The target is 30S ribosomal protein S9 from Candidatus Parvarchaeota.

Target sequence, whose residues are written without a prefix: MSKVNVFTAKRKTTVARGVIEQGDGSVYINSKSLDAYNDKLFKMMVTEPIILSGDTYKKYSFKIFVTGGGNMARATAVRAVIAKALSSKEKSLRKVFLSYDRTLLVDDKRVTEPQKPYRSAARALKQTSYR

Starting antibody Fv, with heavy (H:) and light (L:) chains each numbered sequentially: VH: QVQLVQSGAEVKKPGASVKVSCKAFGYDFLDYAIHWVRQAPGQGLEWVGWIAPVIGHTNYAQKFQGRVTMTRDTSISTAYMELSRLRSDDTAVYYCARSDVYRPPFNELDYWGQGTMVTVSS VL: DIQMTQSPSSVSASVGDRVTIACRASQSVQKFLNWYQQRPGKAPQLLIYAADKLHSGVPSRFSGSGSGTDFTLTINSLQPEDFATYYCQQSYKRPLTFGGGTKLEIK

Structure prediction before any mutation:
């Protein structure tokens, strides 16, 4: 029986915990495959660290459990679990993740931050001519 | 119906640059990565690189690093590939093709553009 | 880079024949192996993904098998429209790499 490392991320009342094992790149959240989720914004945010990881994610399967919070907090916590897990397997990814969005690796569970503009997939979907 | 429509043929001199466009129809442009694959006359297929339009992330084959730039304009669902310092052995048909970014693994190129012939000659 | 070797480089066959094309990877690509058909003057078209799964709209006479390093594309009951070049492609590790192609000519 192999030892399992658990990765955790928190956003206010939201807690995500996940394990990473040998696999084929599959991602499951609360026992549901990522591609079966209907919320496009949620899917885009969770997919960000996978896109950035290149080929590293294909060696693993991700099984993540998330509780509490709203949809955006859940997405943020879940993507952070994936980013932390991938960084543990490929240390060069830490620099890639931090240069993209520091919240992929940095937990702000003690402080409510002001809303920050994100350079994430979520912002790409929410375009307006006004801003 | 899913369609990728590329810009027309180009004739260039050595040392010039070329920019090929790939406009997506019939699907959500942000859901798919755009790959660029070339084929020299009478030869096989060679992967140049890809871009994930949703976040603008790119990856290039090492042989093109420093000479290729892939970009996109999400407002018109269009991806671009620019290849600089052209040589005669860059003469090829350049294809764009898509792969789904939300289904790990993103690995199959399920729809292709019609191709853009780039001829590099003096 | 993962090198993909296809054999044979060309084959002549008659309508109704069964044809097999082999593809070998220089290291394991698990099942991250795709097959494409390219008719003369046209863009490639996806036939098989994940080694053995038929792409939507592809006739059932096409099938794929294999995992790891050794893969096979089979065409049962060859039709005139199957006259084309076939490529395997691994998608396990970047850069994505293609086999050299197998040209299928109908006698």
């Amino acid at each position: 029986m192999s030892k399992v490392n658990v990765f955790t991320a928190k956003r206010k009342t939201t807690v995500a915990r996940g394990v990473i094992e040998q696999g084929d790149g599959s991602v499951y959240i609360n026992s549901k495959s990522l591609d079966a989720y209907n919320d496009k914004l949620f899917k885009m945010m969770v997919t960000e660290p996978i896109i950035l990881s290149g080929d590293t994610y294909k060696k693993y399967s991700f099984k993540i459990f998330v509780t509490g919070g709203g949809n955006m907090a859940r997405a943020t916590a879940v993507r952070a679990v994936i980013a932390k897990a991938l960084s543990s397997k490929e240390k060069s990814l830490r620099k890639v993740f931090l240069s993209y969005d520091r919240t992929l690796l940095v937990d702000d569970k003690r402080v409510t931050e002001p809303q920050k503009p994100y350079r994430s997939a979520a912002r790409a979907l929410k375009q307006t001519s006004y801003r | 119906q899913v369609q990728l429509v590329q810009s027309g043929a180009e004739v260039k001199k050595p040392g010039a640059s070329v920019k090929v466009s790939c406009k997506a129809f019939g699907y959500d442009f942000l859901d798919y990565a755009i790959h660029w694959v070339r084929q020299a006359p009478g030869q096989g297929l060679e992967w140049v690189g890809w871009i994930a339009p949703v976040i603008g992330h790119t990856n290039y084959a090492q042989k093109f690093q420093g000479r290729v730039t892939m970009t996109r304009d999400t407002s018109i669902s269009t991806a671009y590939m620019e290849l600089s310092r052209l040589r005669s052995d860059d003469t090829a048909v350049y294809y764009c093709a898509r792969s789904d970014v939300y289904r790990p693994p993103f690995n199959e190129l399920d729809y292709w553009g019609q191709g853009t012939m780039v001829t590099v000659s003096s | 880079d993962i090198q993909m070797t296809q054999s044979p480089s060309s084959v002549s066959a008659s309508v109704g024949d069964r044809v097999t094309i082999a593809c070998r990877a220089s290291q394991s690509v698990q099942k991250f192996l795709n097959w494409y058909q390219q008719r003369p003057g046209k863009a490639p078209q996806l036939l098989i993904y994940a080694a053995d799964k038929l792409h939507s709209g592809v006739p059932s006479r096409f099938s794929g098998s294999g995992s790891g390093t050794d893969f096979t594309l089979t065409i049962n009951s060859l039709q005139p429209e199957d006259f084309a070049t076939y490529y395997c492609q691994q998608s396990y590790k970047r850069p994505l790499t293609f086999g050299g192609g197998t040209k299928l000519e109908i006698k």

All structures and changes in binding described here are computed predictions rather than experimental observations.

## Design 1: H:P105A

The first replacement puts alanine in place of a CDR-H3 proline that grazes target residues D24 and Y57. The H:P105A variant shows better predicted binding and becomes the template for subsequent designs. Alanine only brushes Y57 and K58, so contacts do not explain the gain; removing proline's ring may let the loop settle more comfortably.

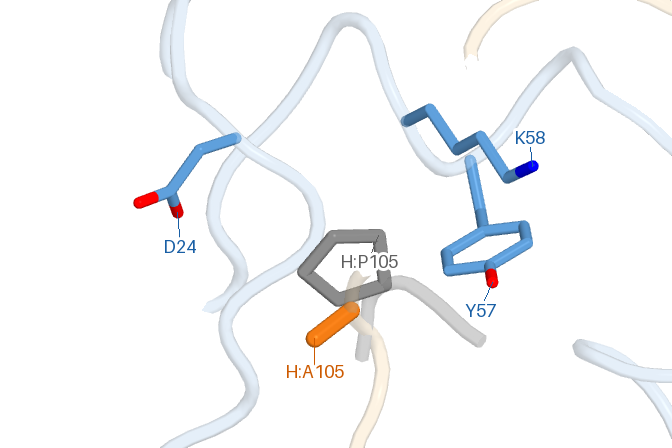
H:P105A beside D24, Y57 and K58, with the old side chain in gray, the new one in orange and target residues in blue. Dashes in these pictures mark polar contacts in a single prediction; some don't hold up in repeat predictions, and the text doesn't count them.

## Design 2: H:L30V and H:D31W

In the template's CDR-H1, H:L30 has no stable partner, while H:D31 forms a salt bridge with K40. When H:L30V and H:D31W are applied, binding is expected to weaken, so the template is retained. Valine reaches L125, and tryptophan lies against K40, K43 and M44. Losing the charge pair may outweigh this added packing, although the two replacements cannot be judged separately.

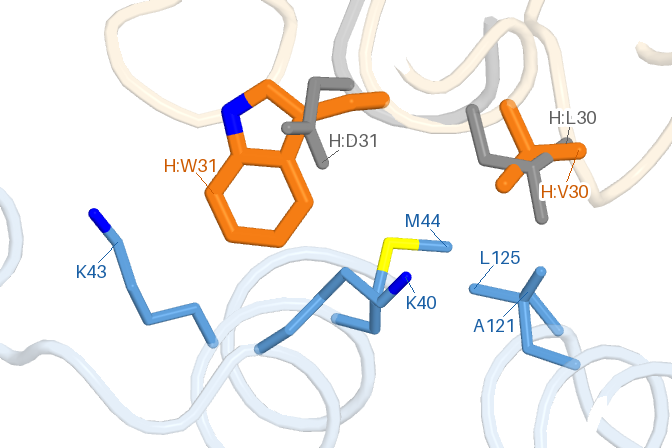
H:L30V and H:D31W with target K40, K43, M44 and L125.

## Design 3: H:D28N and L:Y92D

H:D28 in CDR-H1 also pairs with K40, and L:Y92 in CDR-L3 skirts D55, K58 and K59. Were the binder to take on H:D28N and L:Y92D, the predicted result would be a loss of binding, and neither is kept. The neutral asparagine gives up the salt bridge, while the new aspartate lies near both K58 and the like-charged D55. Either change could be responsible.

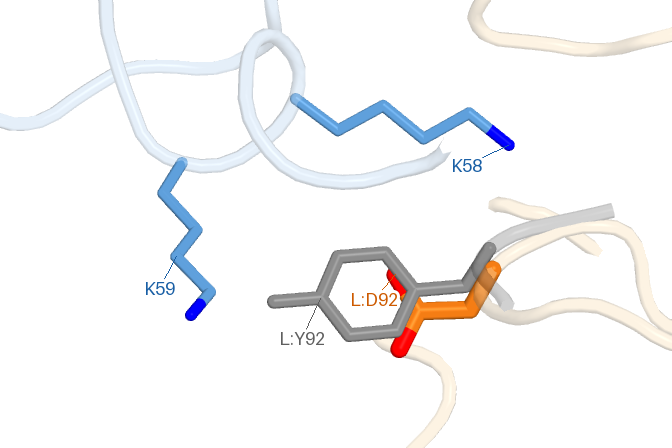
L:Y92D with target K58 and K59.

## Design 4: H:Y102H

Histidine replaces a CDR-H3 tyrosine that rests on the helical residues K43, M44 and T47. The variant shows poorer modelled binding and is set aside. Histidine keeps these neighbours and adds a hydrogen bond to T47, so the contacts offer no clear explanation. Its smaller, more polar ring may cover the helix less well.

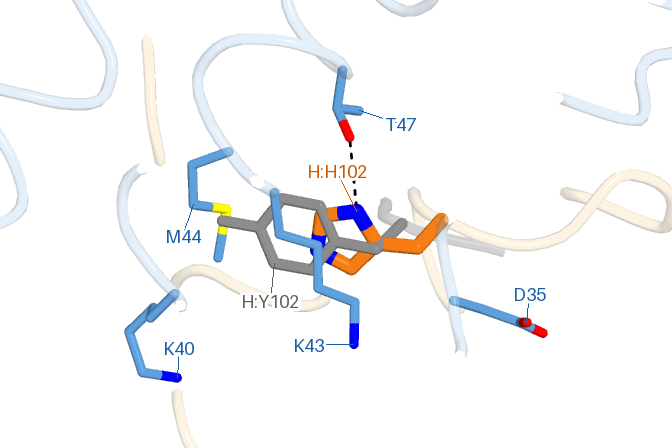
H:Y102H with target K43, M44 and T47.

## Design 5: H:Y102W

The same tyrosine, lying across K43, M44 and T47, now becomes tryptophan. When H:Y102W is applied, predicted binding weakens, and the template stands. Tryptophan meets the same residues and H:V101 gains contact with I51, but H:N107 loses its hydrogen bond to K58. The larger ring probably shifts the loop.

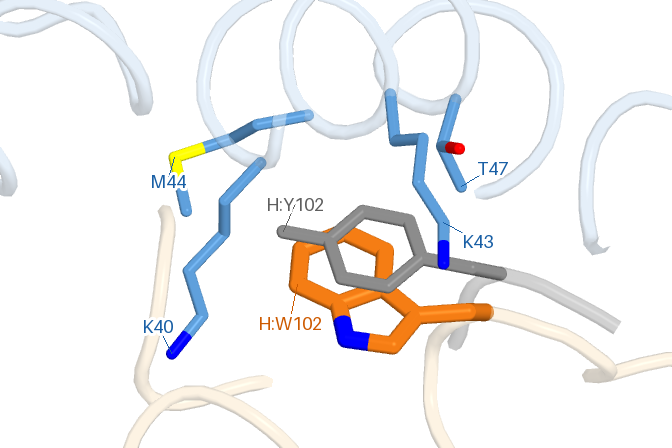
H:Y102W with target K40, K43, M44 and T47.

## Design 6: H:I55T and H:P104I

H:I55 in CDR-H2 sits against I51, L52 and Y100, and H:P104 in CDR-H3 against G25, S26 and Y57. Were the binder to take on H:I55T and H:P104I, the computed result would be a large loss of binding, so both are dropped. Threonine scarcely reaches the target, whereas the new isoleucine contacts I50 and Y57, with a backbone hydrogen bond to the latter. Lost hydrophobic packing at H:55 is a plausible cause, though an altered CDR-H3 shape may contribute.

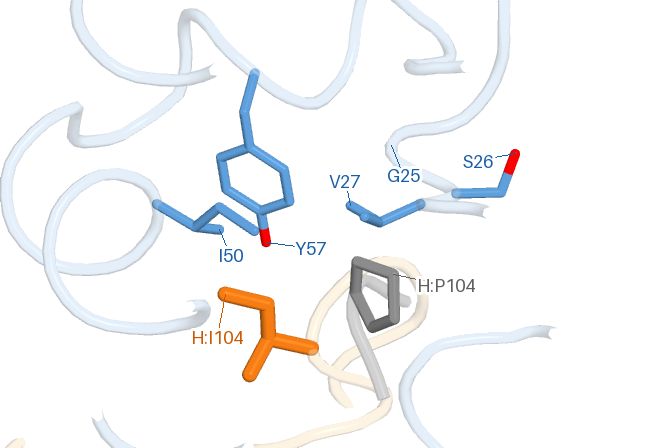
H:P104I with target G25, S26, I50 and Y57.

## Design 7: H:D28V and H:V101S

These replacements alter H:D28, a salt-bridge partner of K40, and a CDR-H3 valine that lightly touches T47. The variant shows much poorer predicted binding and is discarded. The new valine only grazes K40, and serine remains marginal at T47. As in design 3, the broken salt bridge is a likely factor, but its effect is not isolated.

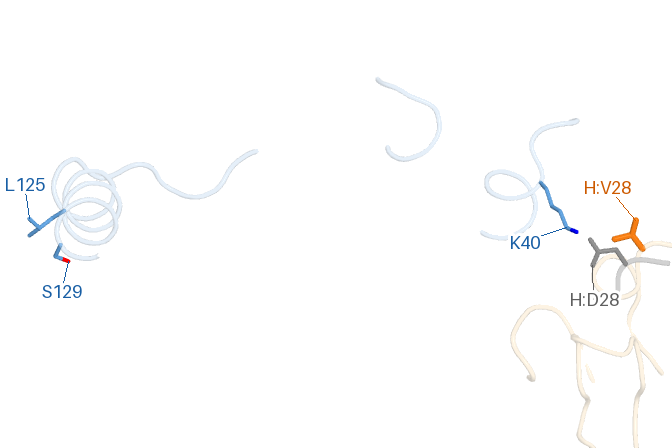
H:D28V with target K40, L125 and S129.

## Design 8: H:Y102R

Arginine takes the place of the tyrosine covering K43, M44 and T47. When H:Y102R is applied, binding is expected to weaken sharply, and tyrosine stays. Arginine still meets K43 and M44, but it leaves T47 and brings a positive charge close to K43. Repulsion probably compounds the loss of the aromatic ring.

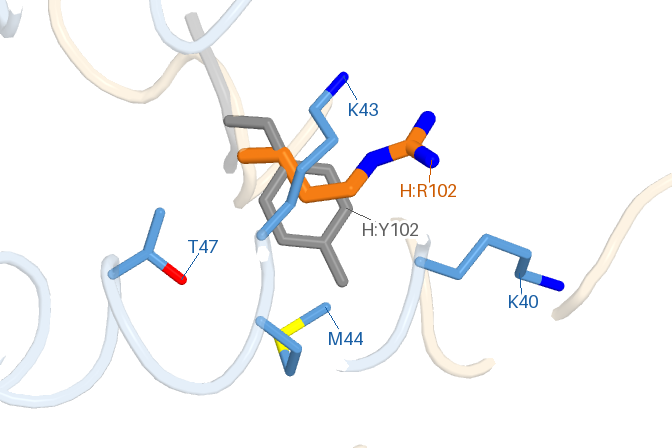
H:Y102R with target K40, K43, M44 and T47.

## Design 9: H:N107G and L:K93S

H:N107 in CDR-H3 hydrogen-bonds to K58, while L:K93 in CDR-L3 just reaches D55. Were the binder to take on H:N107G and L:K93S, there would be little change in predicted binding, so the template remains. Glycine has no lasting contact, serine stays at the edge of D55, and H:R103 parts from D35. The lost interactions appear dispensable here, unless the replacements offset each other.

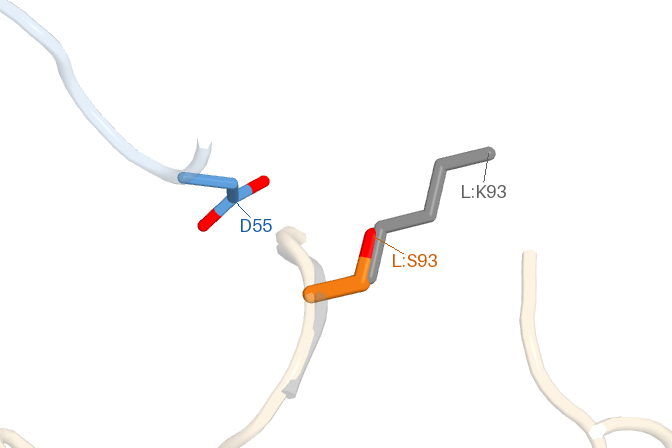
L:K93S with target D55.

## Design 10: H:A105M

Methionine replaces the alanine from design 1, which brushes Y57 and K58. The H:A105M variant shows poorer computed binding and is not retained. Methionine leans on D24 and other heavy-chain residues reach A121 and A124, while the bond from H:N107 to K58 disappears. Since alanine outperforms both proline and methionine, the position seems to suit a small residue that leaves the backbone unconstrained.

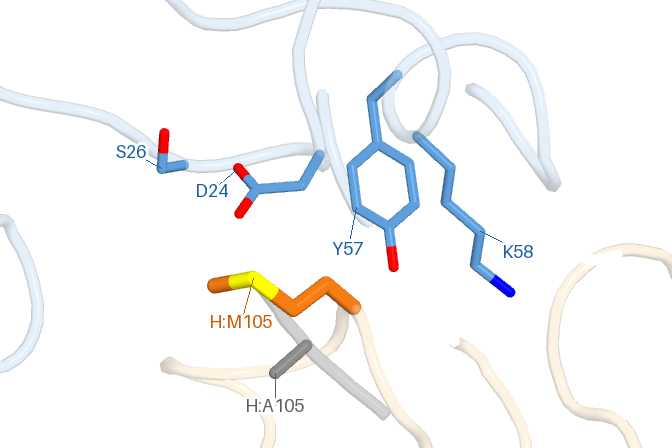
H:A105M with target D24, S26, Y57 and K58.

## Design 11: H:A33Y and H:V101I

H:A33 in CDR-H1 makes no consistent contact, and H:V101 only skims T47. When H:A33Y and H:V101I are applied, binding is predicted to strengthen, and this design becomes the template. Tyrosine rests on I51, isoleucine settles against T47, and H:A105 gains a backbone hydrogen bond to Y57. Both larger side chains plausibly fill space along the target helix, although their separate contributions are unknown.

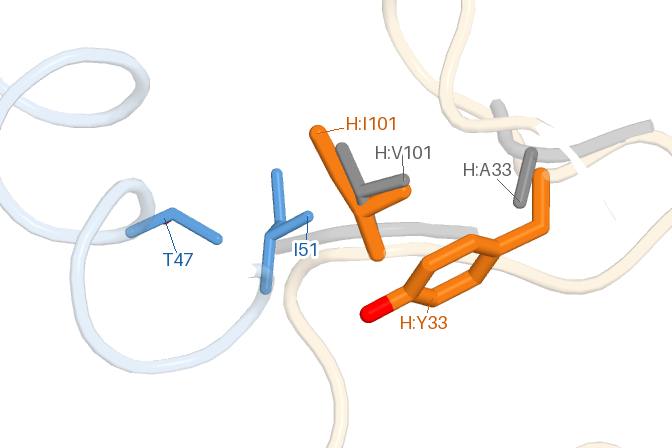
H:A33Y and H:V101I with target T47 and I51.

## Design 12: H:I101F

The newly introduced isoleucine against T47 becomes phenylalanine. Were the binder to take on H:I101F, the modelled result would be a large loss of binding, so isoleucine is kept. The ring reaches both T47 and I51, but H:A52 separates from I51, and H:I55 from L52 and Y100. Its bulk appears to push CDR-H2 off this hydrophobic patch.

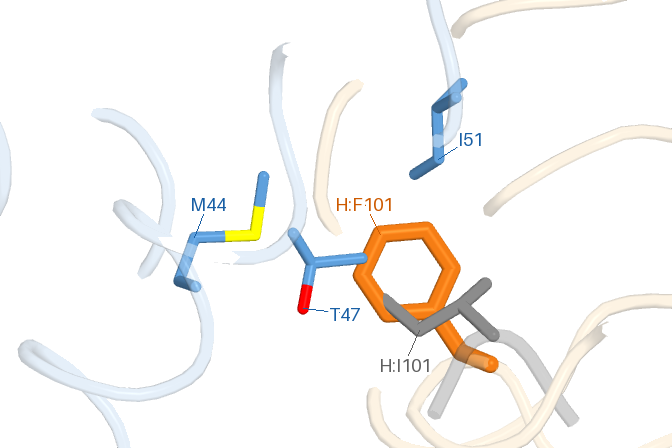
H:I101F with target M44, T47 and I51.

## Design 13: L:L96W

Tryptophan replaces a CDR-L3 leucine that has no persistent contact with the target. The L:L96W variant shows better predicted binding and becomes the template. Tryptophan itself only grazes D55 and K58, but H:N107 now hydrogen-bonds to Y57, and L:Q30 to the backbone of G23 and K58. Meanwhile, L:R94 loses its salt bridge with D55, and H:A105 its bond to Y57. The benefit is probably indirect, arising from repositioned neighbouring loops.

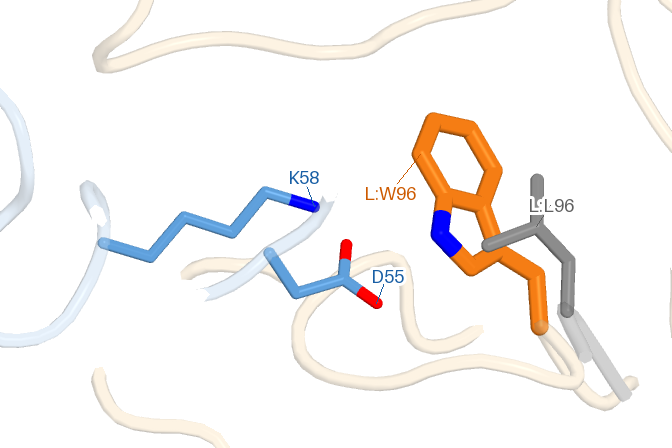
L:L96W with target D55 and K58.

## Design 14: H:D28A and H:Y102K

In this template, H:D28 pairs with K40, and H:Y102 lies against D35, K43 and M44. When H:D28A and H:Y102K are applied, binding is expected to weaken greatly, and neither is adopted. Alanine cannot form the salt bridge, while lysine retains packing only with M44 and sits near the like-charged K40. Together they probably exchange attraction for repulsion at this basic patch.

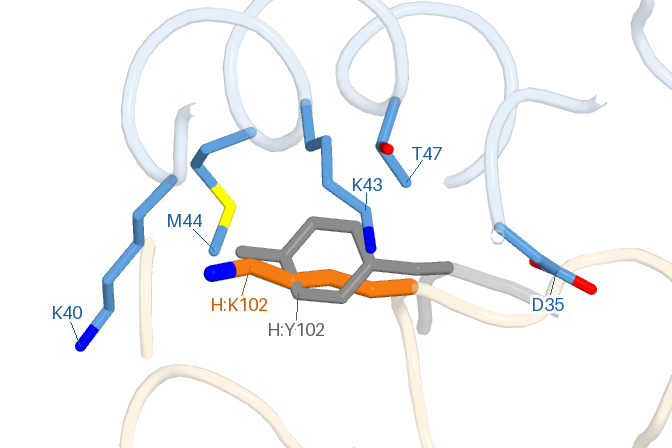
H:Y102K with target D35, K40, K43 and M44.

## What the predictions favor

The best design is design 13, which carries H:A33Y, H:V101I, H:P105A and L:L96W. It has a confidently modelled interface and is predicted to bind far better than the starting antibody.

Final sequence: VH: QVQLVQSGAEVKKPGASVKVSCKAFGYDFLDYYIHWVRQAPGQGLEWVGWIAPVIGHTNYAQKFQGRVTMTRDTSISTAYMELSRLRSDDTAVYYCARSDIYRPAFNELDYWGQGTMVTVSS VL: DIQMTQSPSSVSASVGDRVTIACRASQSVQKFLNWYQQRPGKAPQLLIYAADKLHSGVPSRFSGSGSGTDFTLTINSLQPEDFATYYCQQSYKRPWTFGGGTKLEIK

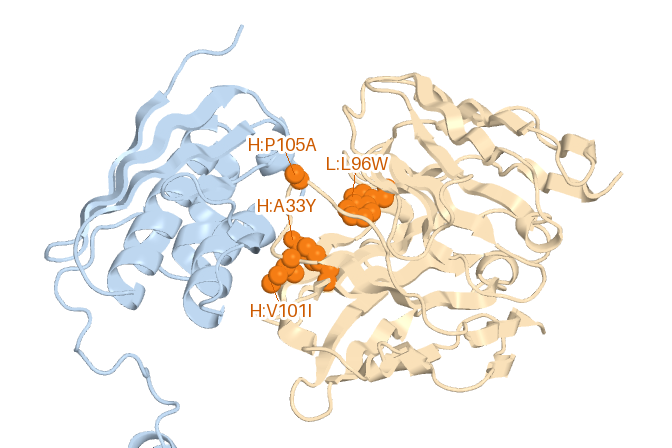
The whole final complex, with the target in pale blue, the binder in pale orange and side chains that differ from the start as orange spheres.

Around the target's K40 and K43, the predictions favor acidic residues at H:28 and H:31 and tyrosine at H:102. Every design that removes one of these aspartates fares worse, though always alongside another replacement. Histidine and tryptophan both fall short of the tyrosine, and a positive charge there is especially disfavored.

Along T47, I51, L52 and Y100, they favor closely fitted, largely hydrophobic side chains: isoleucine at H:55, and tyrosine at H:33 combined with isoleucine at H:101. Phenylalanine at H:101 appears too bulky.

Near Y57 and K58, they favor a small alanine at H:105 and a large tryptophan at L:96, with polar L:Q30 and H:N107 supplying hydrogen bonds. Proline and methionine are best avoided at H:105. Across the site, added bulk seems useful only where it leaves the charge pairs with K40 and the hydrophobic packing of CDR-H2 intact.